Biochemist: The target is a YolD-like family protein from Sporosarcina: MTAIPKPKASRSGGIQGPKLTKTDYLEIGERIGESIEFGVKVEVMVFAHKRYDSYTGVVKGVEDRRGLLSLQMGYENINMNNIVSVK

The starting binder is a nanobody, numbered sequentially along its chain: QWQLVESGGGLVQAGGSLRLSCTASGRNFSIYGFGWYRQTAGNEREWVAFIFGGDVTEYADSVKGRFTISRDNAKNTVYLQMNSLKPEDTAVYYCARLRAYGGGSATADYWGQGTPVTVSS

Modelled complex:
Amino acid sequence: MTAIPKPKASRSGGIQGPKLTKTDYLEIGERIGESIEFGVKVEVMVFAHKRYDSYTGVVKGVEDRRGLLSLQMGYENINMNNIVSVK
Amino acid sequence: QWQLVESGGGLVQAGGSLRLSCTASGRNFSIYGFGWYRQTAGNEREWVAFIFGGDVTEYADSVKGRFTISRDNAKNTVYLQMNSLKPEDTAVYYCARLRAYGGGSATADYWGQGTPVTVSS
Repeated sequence: MTAIPKPKASRSGGIQGPKLTKTDYLEIGERIGESIEFGVKVEVMVFAHKRYDSYTGVVKGVEDRRGLLSLQMGYENINMNNIVSVK
Repeated sequence: QWQLVESGGGLVQAGGSLRLSCTASGRNFSIYGFGWYRQTAGNEREWVAFIFGGDVTEYADSVKGRFTISRDNAKNTVYLQMNSLKPEDTAVYYCARLRAYGGGSATADYWGQGTPVTVSS
């Protein structure tokens, strides 16, 4: 069973999100990897459609569809390009 | 449990090109960052190019415009396309998996064994 959040149609125009540093990108990958490997709950913060949303849970895996990476969290599929932090 | 294997090094004349490959064995390759480093005899390894999650890249000033890092997540492979090679590019080139380091920098936690590149004048 998959449940995908429906983002607003204005995502392509929402480029006012934070700029990520190289350390931010590395930390995102590391925390996701820890969640997948060890079942650690994480809080994934996304910026899309000019707003922030967060999702909390264990990441089950990463799906690659033609180079677009999506995190699988419970019923949510989260576009990795929208992730701004993972805590 | 990560292993990295570089290939594609060799001898090339100045102005020439080489493409290095780094094949990784490990899970979830696509979410990690990777980099190329190089080392000459008697010197510390220096970073050359980084590729982070997705296709976000950074380059050392000495290689900007000449080298391109890329990745193929389906093949668990990172590439370094090296063009307009100069004798000062002569080094052993290493692939590495990156991790975040304090102070907003990066370090490497897994290394390949290196592939030698010689650029003759």

Structural biologist: Every structure and binding outcome here is a prediction, with no measurement behind it.

Biochemist: What happens with binder swaps S30K in CDR1, G53A in CDR2 and R99Y in CDR3?

Structural biologist: Predicted affinity is much lower than at the start. Binder S30 rests against target L69, G53 has no steady partner, and R99 only grazes target L26 and E30. The candidate cannot be placed reliably on the target. A long, charged lysine may fit poorly beside that leucine, but any of the swaps could be responsible.

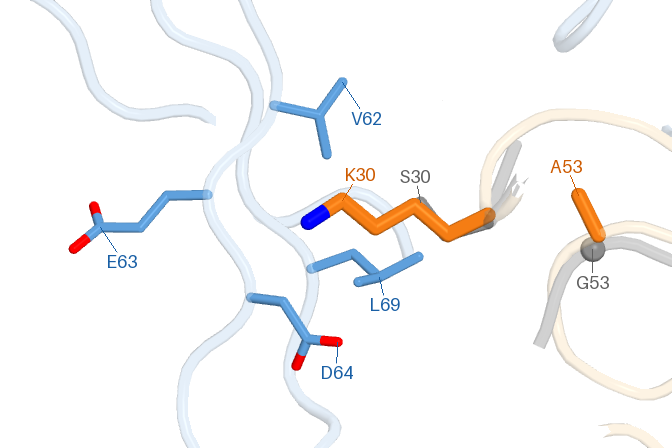
S30K and G53A near target V62, D64 and L69, with old side chains gray, new ones orange and target residues blue. Throughout, dashed lines are the polar contacts of just the one model drawn; the text counts only contacts that most of the models share.

Biochemist: What about F50Q with V56W, both in CDR2?

Structural biologist: The predicted effect is strongly negative. Binder F50 brushes target K22, and V56 sits against target Y25. After the swaps, no convincing binding arrangement emerges. Tryptophan may be too bulky there, or polar glutamine may remove support that the phenylalanine gives its neighbours.

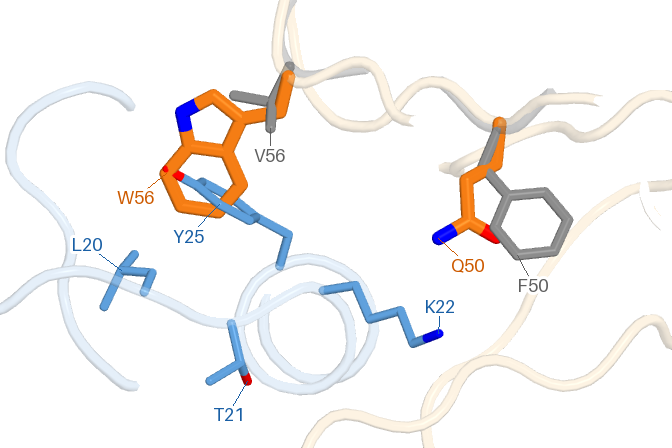
V56W and F50Q overlaid on the earlier pose, beside target K22 and Y25.

Biochemist: And A100S alone, in CDR3?

Structural biologist: That gives far lower predicted affinity. Binder A100 packs against target E27 and makes a backbone hydrogen bond to target E30. Serine adds only a hydroxyl, yet the pose becomes uncertain. Perhaps the spot is too snug, or the hydroxyl gives up water without finding a new partner.

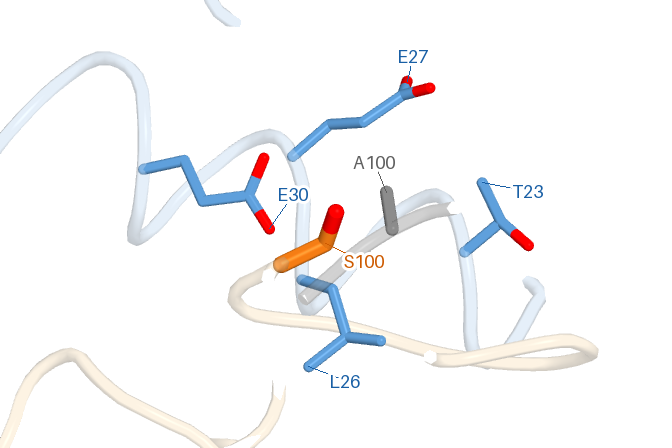
A100S overlaid on the earlier pose, near target E27 and E30.

Biochemist: How does S105G fare, further along that loop?

Structural biologist: Predicted affinity is higher, and this candidate becomes the running best. Both serine and glycine make a backbone hydrogen bond to target T23, so the contacts don't explain the gain. Glycine allows backbone angles that other residues disfavor, which may let the loop hold that bond with less strain.

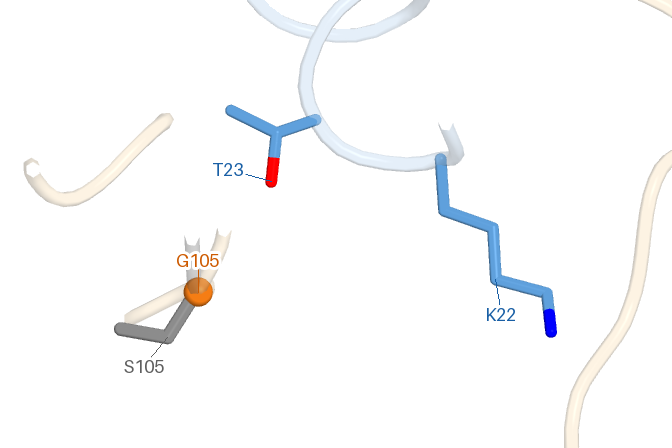
S105G beside target K22 and T23.

Biochemist: With G105 carried forward, what does E58W in CDR2 do?

Structural biologist: It has a large negative predicted effect. Binder E58 forms a salt bridge with target K22, whereas tryptophan lies against target K22 and Y25. The binder also shifts, so its I31 loses target G29 and its F52 loses target K22. The cost may come from accommodating the big ring in this setting, beyond any loss of the charge pair.

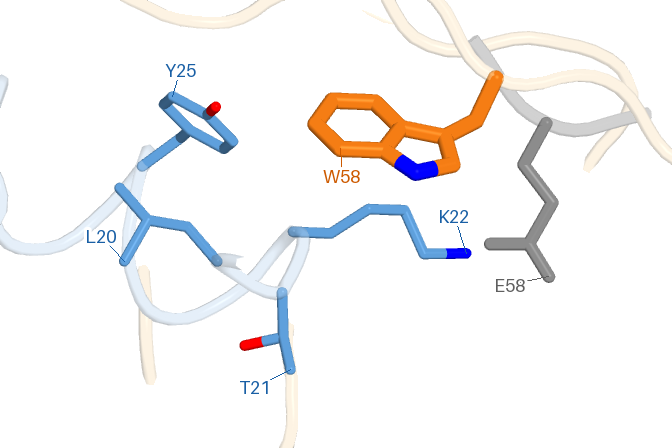
E58W with target K22 and Y25.

Biochemist: Suppose G33V in CDR1 is combined with L98I and A100R in CDR3?

Structural biologist: Predicted affinity ends up far lower. In the running best, binder L98 packs against target L26, G33 skims that same leucine, and A100 meets target E27 and E30. Arginine might seem suited to those glutamates, but the candidate has no dependable pose. Crowding is plausible, though it can't be pinned on one swap.

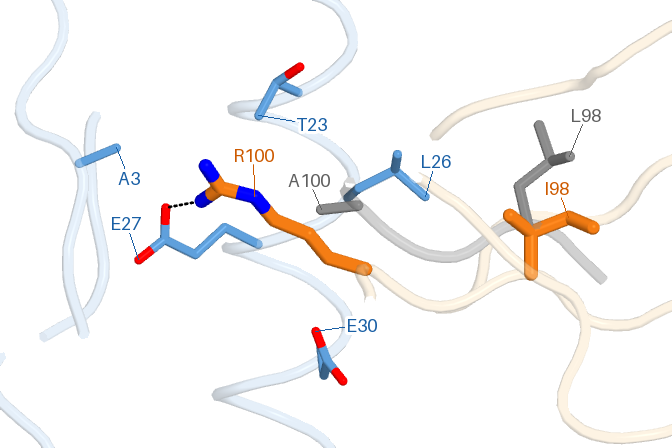
A100R and L98I near target L26, E27 and E30.

Biochemist: What comes of F52I and V56E in CDR2, plus G105L?

Structural biologist: A strongly negative predicted effect. Binder F52 covers target K22 and L26, V56 touches target K22 and Y25, and G105 bonds to target T23. The new contacts are unclear because the placement is unreliable. Removing a ring, putting charge into a packing site and restricting the loop could each contribute.

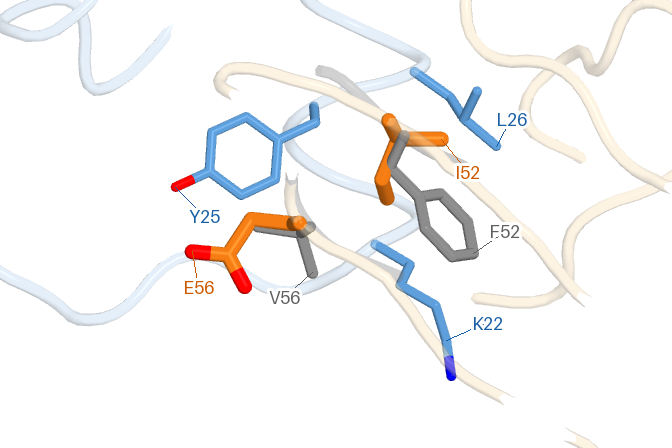
F52I and V56E facing target K22, Y25 and L26.

Biochemist: How about S30V and F52S, with A106L in CDR3?

Structural biologist: This candidate's predicted affinity is lower. Binder position 30 trades target L69 for V62. Serine at 52 touches target Y25, giving up the ring's contacts with K22 and L26. Those two target residues now meet binder F50 and L106, where A106 only grazed L26. That new packing may partly offset the missing ring.

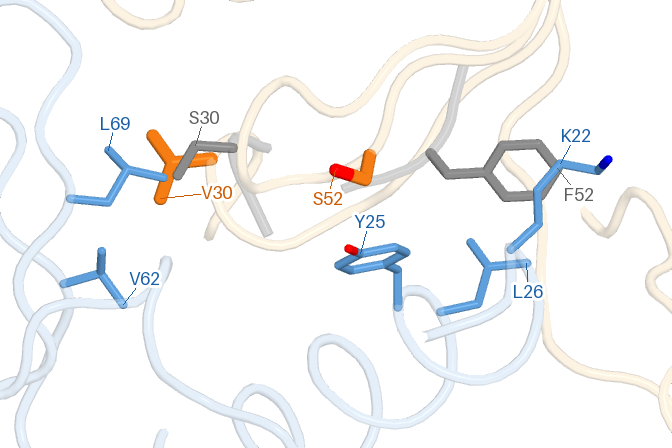
S30V and F52S with target K22, Y25, L26, V62 and L69.

Biochemist: And F52M by itself?

Structural biologist: Predicted affinity is much lower. Methionine also contacts target Y25 instead of K22 and L26, while binder F50 picks up target K22. Since this swap stands alone, it suggests that being hydrophobic isn't enough at 52. A broad, rigid ring probably covers the leucine and the lysine's hydrocarbon stem better than a flexible chain.

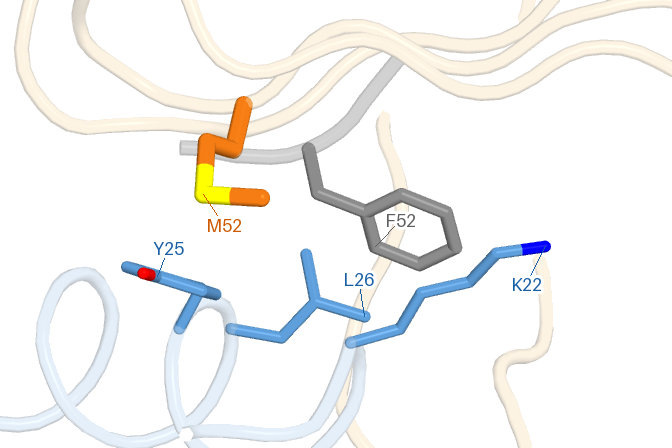
F52M beside target K22, Y25 and L26.

Biochemist: What does R99P do in CDR3?

Structural biologist: Its predicted effect is sharply negative. Binder R99 makes only glancing contact with target L26 and E30, which hardly explains why the proline candidate lacks a credible pose. Proline restricts the backbone and removes an amide hydrogen, so it may misplace the binder's neighbouring L98 and A100.

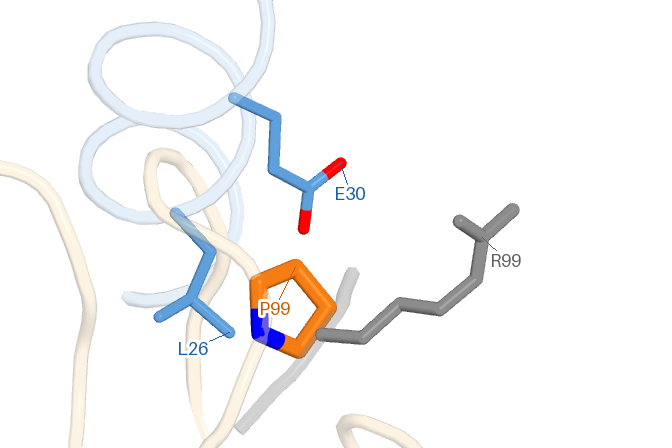
R99P overlaid on the earlier pose, near target L26 and E30.

Biochemist: In the same loop, what about G104P with T107N?

Structural biologist: The pair gives far lower predicted affinity. Binder G104 makes a backbone hydrogen bond to target T23, and proline keeps no steady contact. Position 107 has no lasting target partner before or after. The lost bond is the likelier cause, although T107N could affect the loop too.

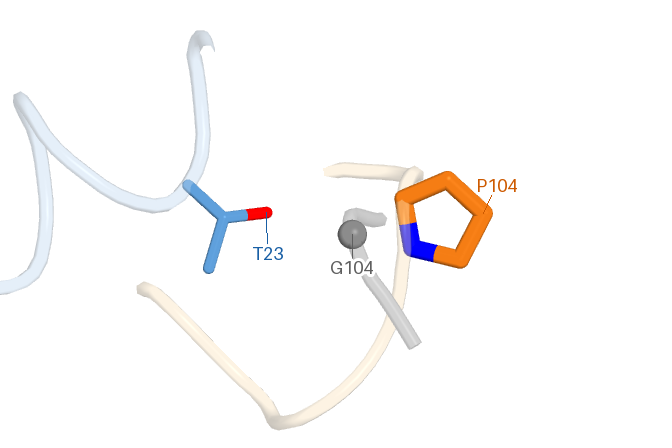
G104P next to target T23.

Biochemist: What if F52I and V56E come with G53E?

Structural biologist: The predicted effect is heavily negative. Binder F52 and V56 normally cover target K22, Y25 and L26 between them, with G53 just reaching Y25. This candidate finds no trustworthy pose. Burying new carboxylates would be costly, and the two poor results sharing F52I and V56E cast suspicion on that pair.

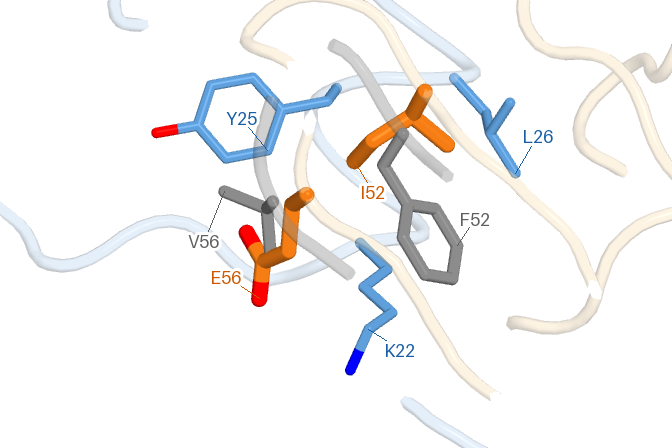
F52I and V56E near target K22, Y25 and L26.

Biochemist: And G33L together with L98R?

Structural biologist: Much lower predicted affinity again. Both binder positions face target L26, G33 lightly and L98 more closely, and the candidate's placement is uncertain. I suspect that added bulk at 33 crowds the site, or that arginine's charge spoils a leucine-to-leucine contact.

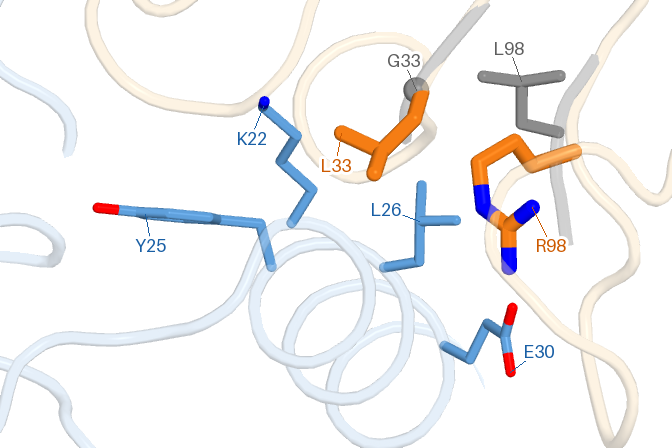
L98R and G33L overlaid on the earlier pose, around target Y25, L26 and E30.

Biochemist: How do G53I, Y101S and A106L fare together?

Structural biologist: The predicted effect is positive, and all three enter the running best. Where binder G53 only brushed target Y25, isoleucine reaches target M80. Binder L106 packs against target K22 and L26, extending alanine's faint contact with L26. Position 101 in CDR3 has no steady partner either way. Added nonpolar packing probably helps, but no single swap can take the credit.

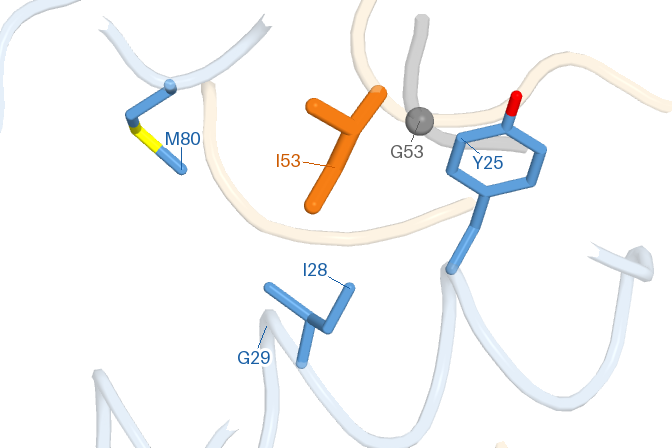
G53I among target Y25, I28, G29 and M80.

Biochemist: What does E58W do on this background?

Structural biologist: Predicted affinity is about unchanged, so the running best keeps E58. Tryptophan replaces the salt bridge to target K22 with packing, and binder F50 also gains that lysine. Meanwhile binder I31 loses target M80, and A100 loses target E27. The salt bridge thus appears replaceable here, and the same swap's cost depends on the surrounding sequence.

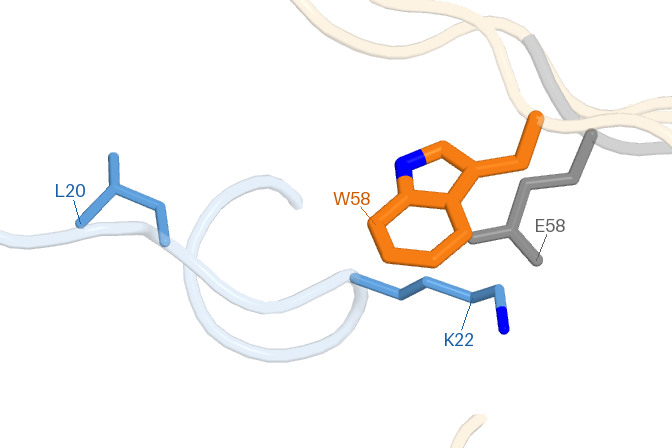
E58W beside target L20 and K22.

Biochemist: What about I31S in CDR1?

Structural biologist: There the predicted effect is strongly negative. Binder I31 nestles among target G29, I32, V62 and M80. Serine keeps the first two and hydrogen-bonds to the G29 backbone, but loses V62 and M80. Binder R27 gains target E37, and binder N28 touches target G33 and bonds to its backbone. These additions apparently cannot make up for vacating a hydrophobic patch.

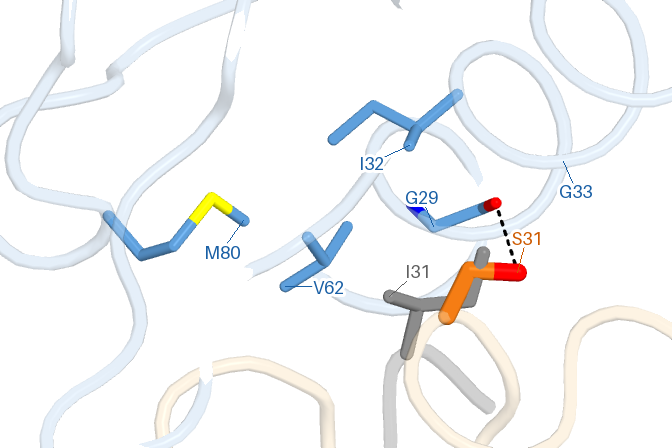
I31S among target G29, I32, V62 and M80.

Biochemist: And G103S in CDR3?

Structural biologist: The predicted effect is roughly neutral, and the swap isn't kept. Neither glycine nor serine holds a steady target contact, so this part of the loop seems to have room for a small side chain.

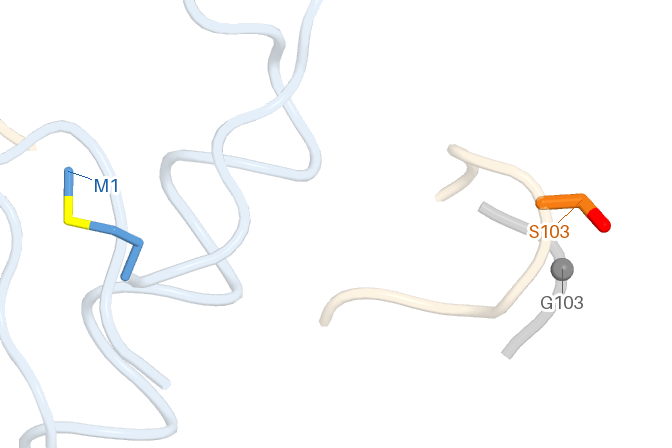
G103S with target M1.

Biochemist: What happens with I53Y and E58D in CDR2?

Structural biologist: Predicted affinity is higher, and both swaps are kept. Binder Y53 retains isoleucine's contact with target M80 and adds target Y25 and I28. The shorter aspartate at 58 preserves the salt bridge to target K22. The ring's wider coverage is a reasonable explanation, though E58D may contribute too.

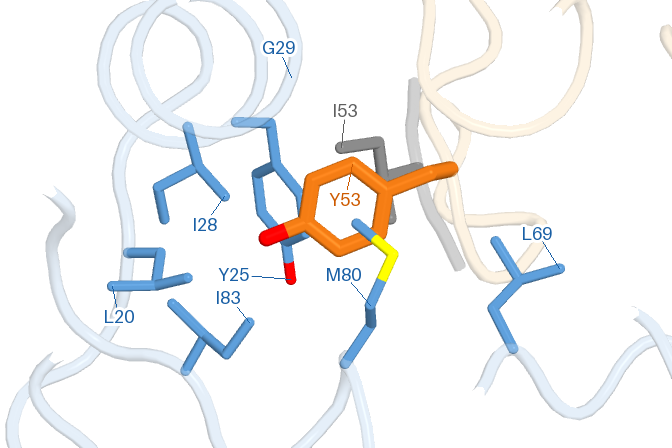
I53Y among target Y25, I28 and M80.

Biochemist: Which candidate is best overall?

Structural biologist: That one, with far higher predicted affinity than the start and a confidently modelled interface. It carries G53Y, E58D, Y101S, S105G and A106L: QWQLVESGGGLVQAGGSLRLSCTASGRNFSIYGFGWYRQTAGNEREWVAFIFYGDVTDYADSVKGRFTISRDNAKNTVYLQMNSLKPEDTAVYYCARLRASGGGGLTADYWGQGTPVTVSS

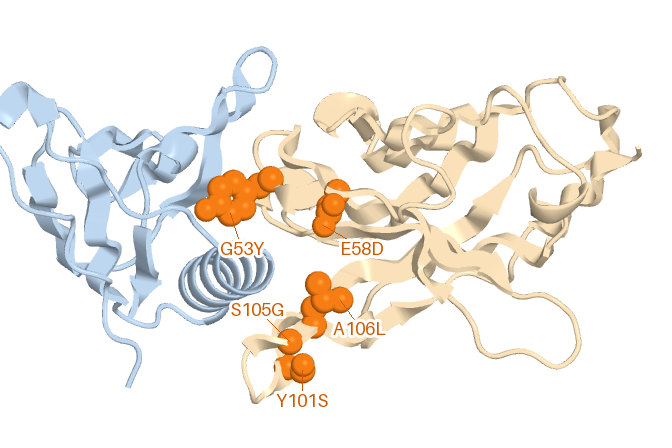
The whole final complex, with the target pale blue, the binder pale orange and side chains that differ from the start as orange spheres.

Biochemist: So what does this target want from a binder?

Structural biologist: The predictions favor nonpolar cover along the target helix bearing K22, Y25 and L26, and over the nearby patch around M80. On the binder, that means isoleucine at 31, phenylalanine at 52, valine at 56 and leucine at 98. Tyrosine at 53 and leucine at 106 extend the cover, though each arrives alongside other swaps.

Around that core, they favor an acidic residue at binder 58 for target K22, a small alanine at 100 against target E27 and E30, and glycines at 104 and 105 whose backbones bond to target T23. The final model also has binder R27 on target E37, S30 on target L69, and framework N73 hydrogen-bonded to target D64.

They argue against a small polar residue at binder 31, losing the ring at 52, even an extra hydroxyl at 100, and proline at 99 or probably 104. New charges at the packing positions also look unfavorable, although that evidence comes only from combined swaps.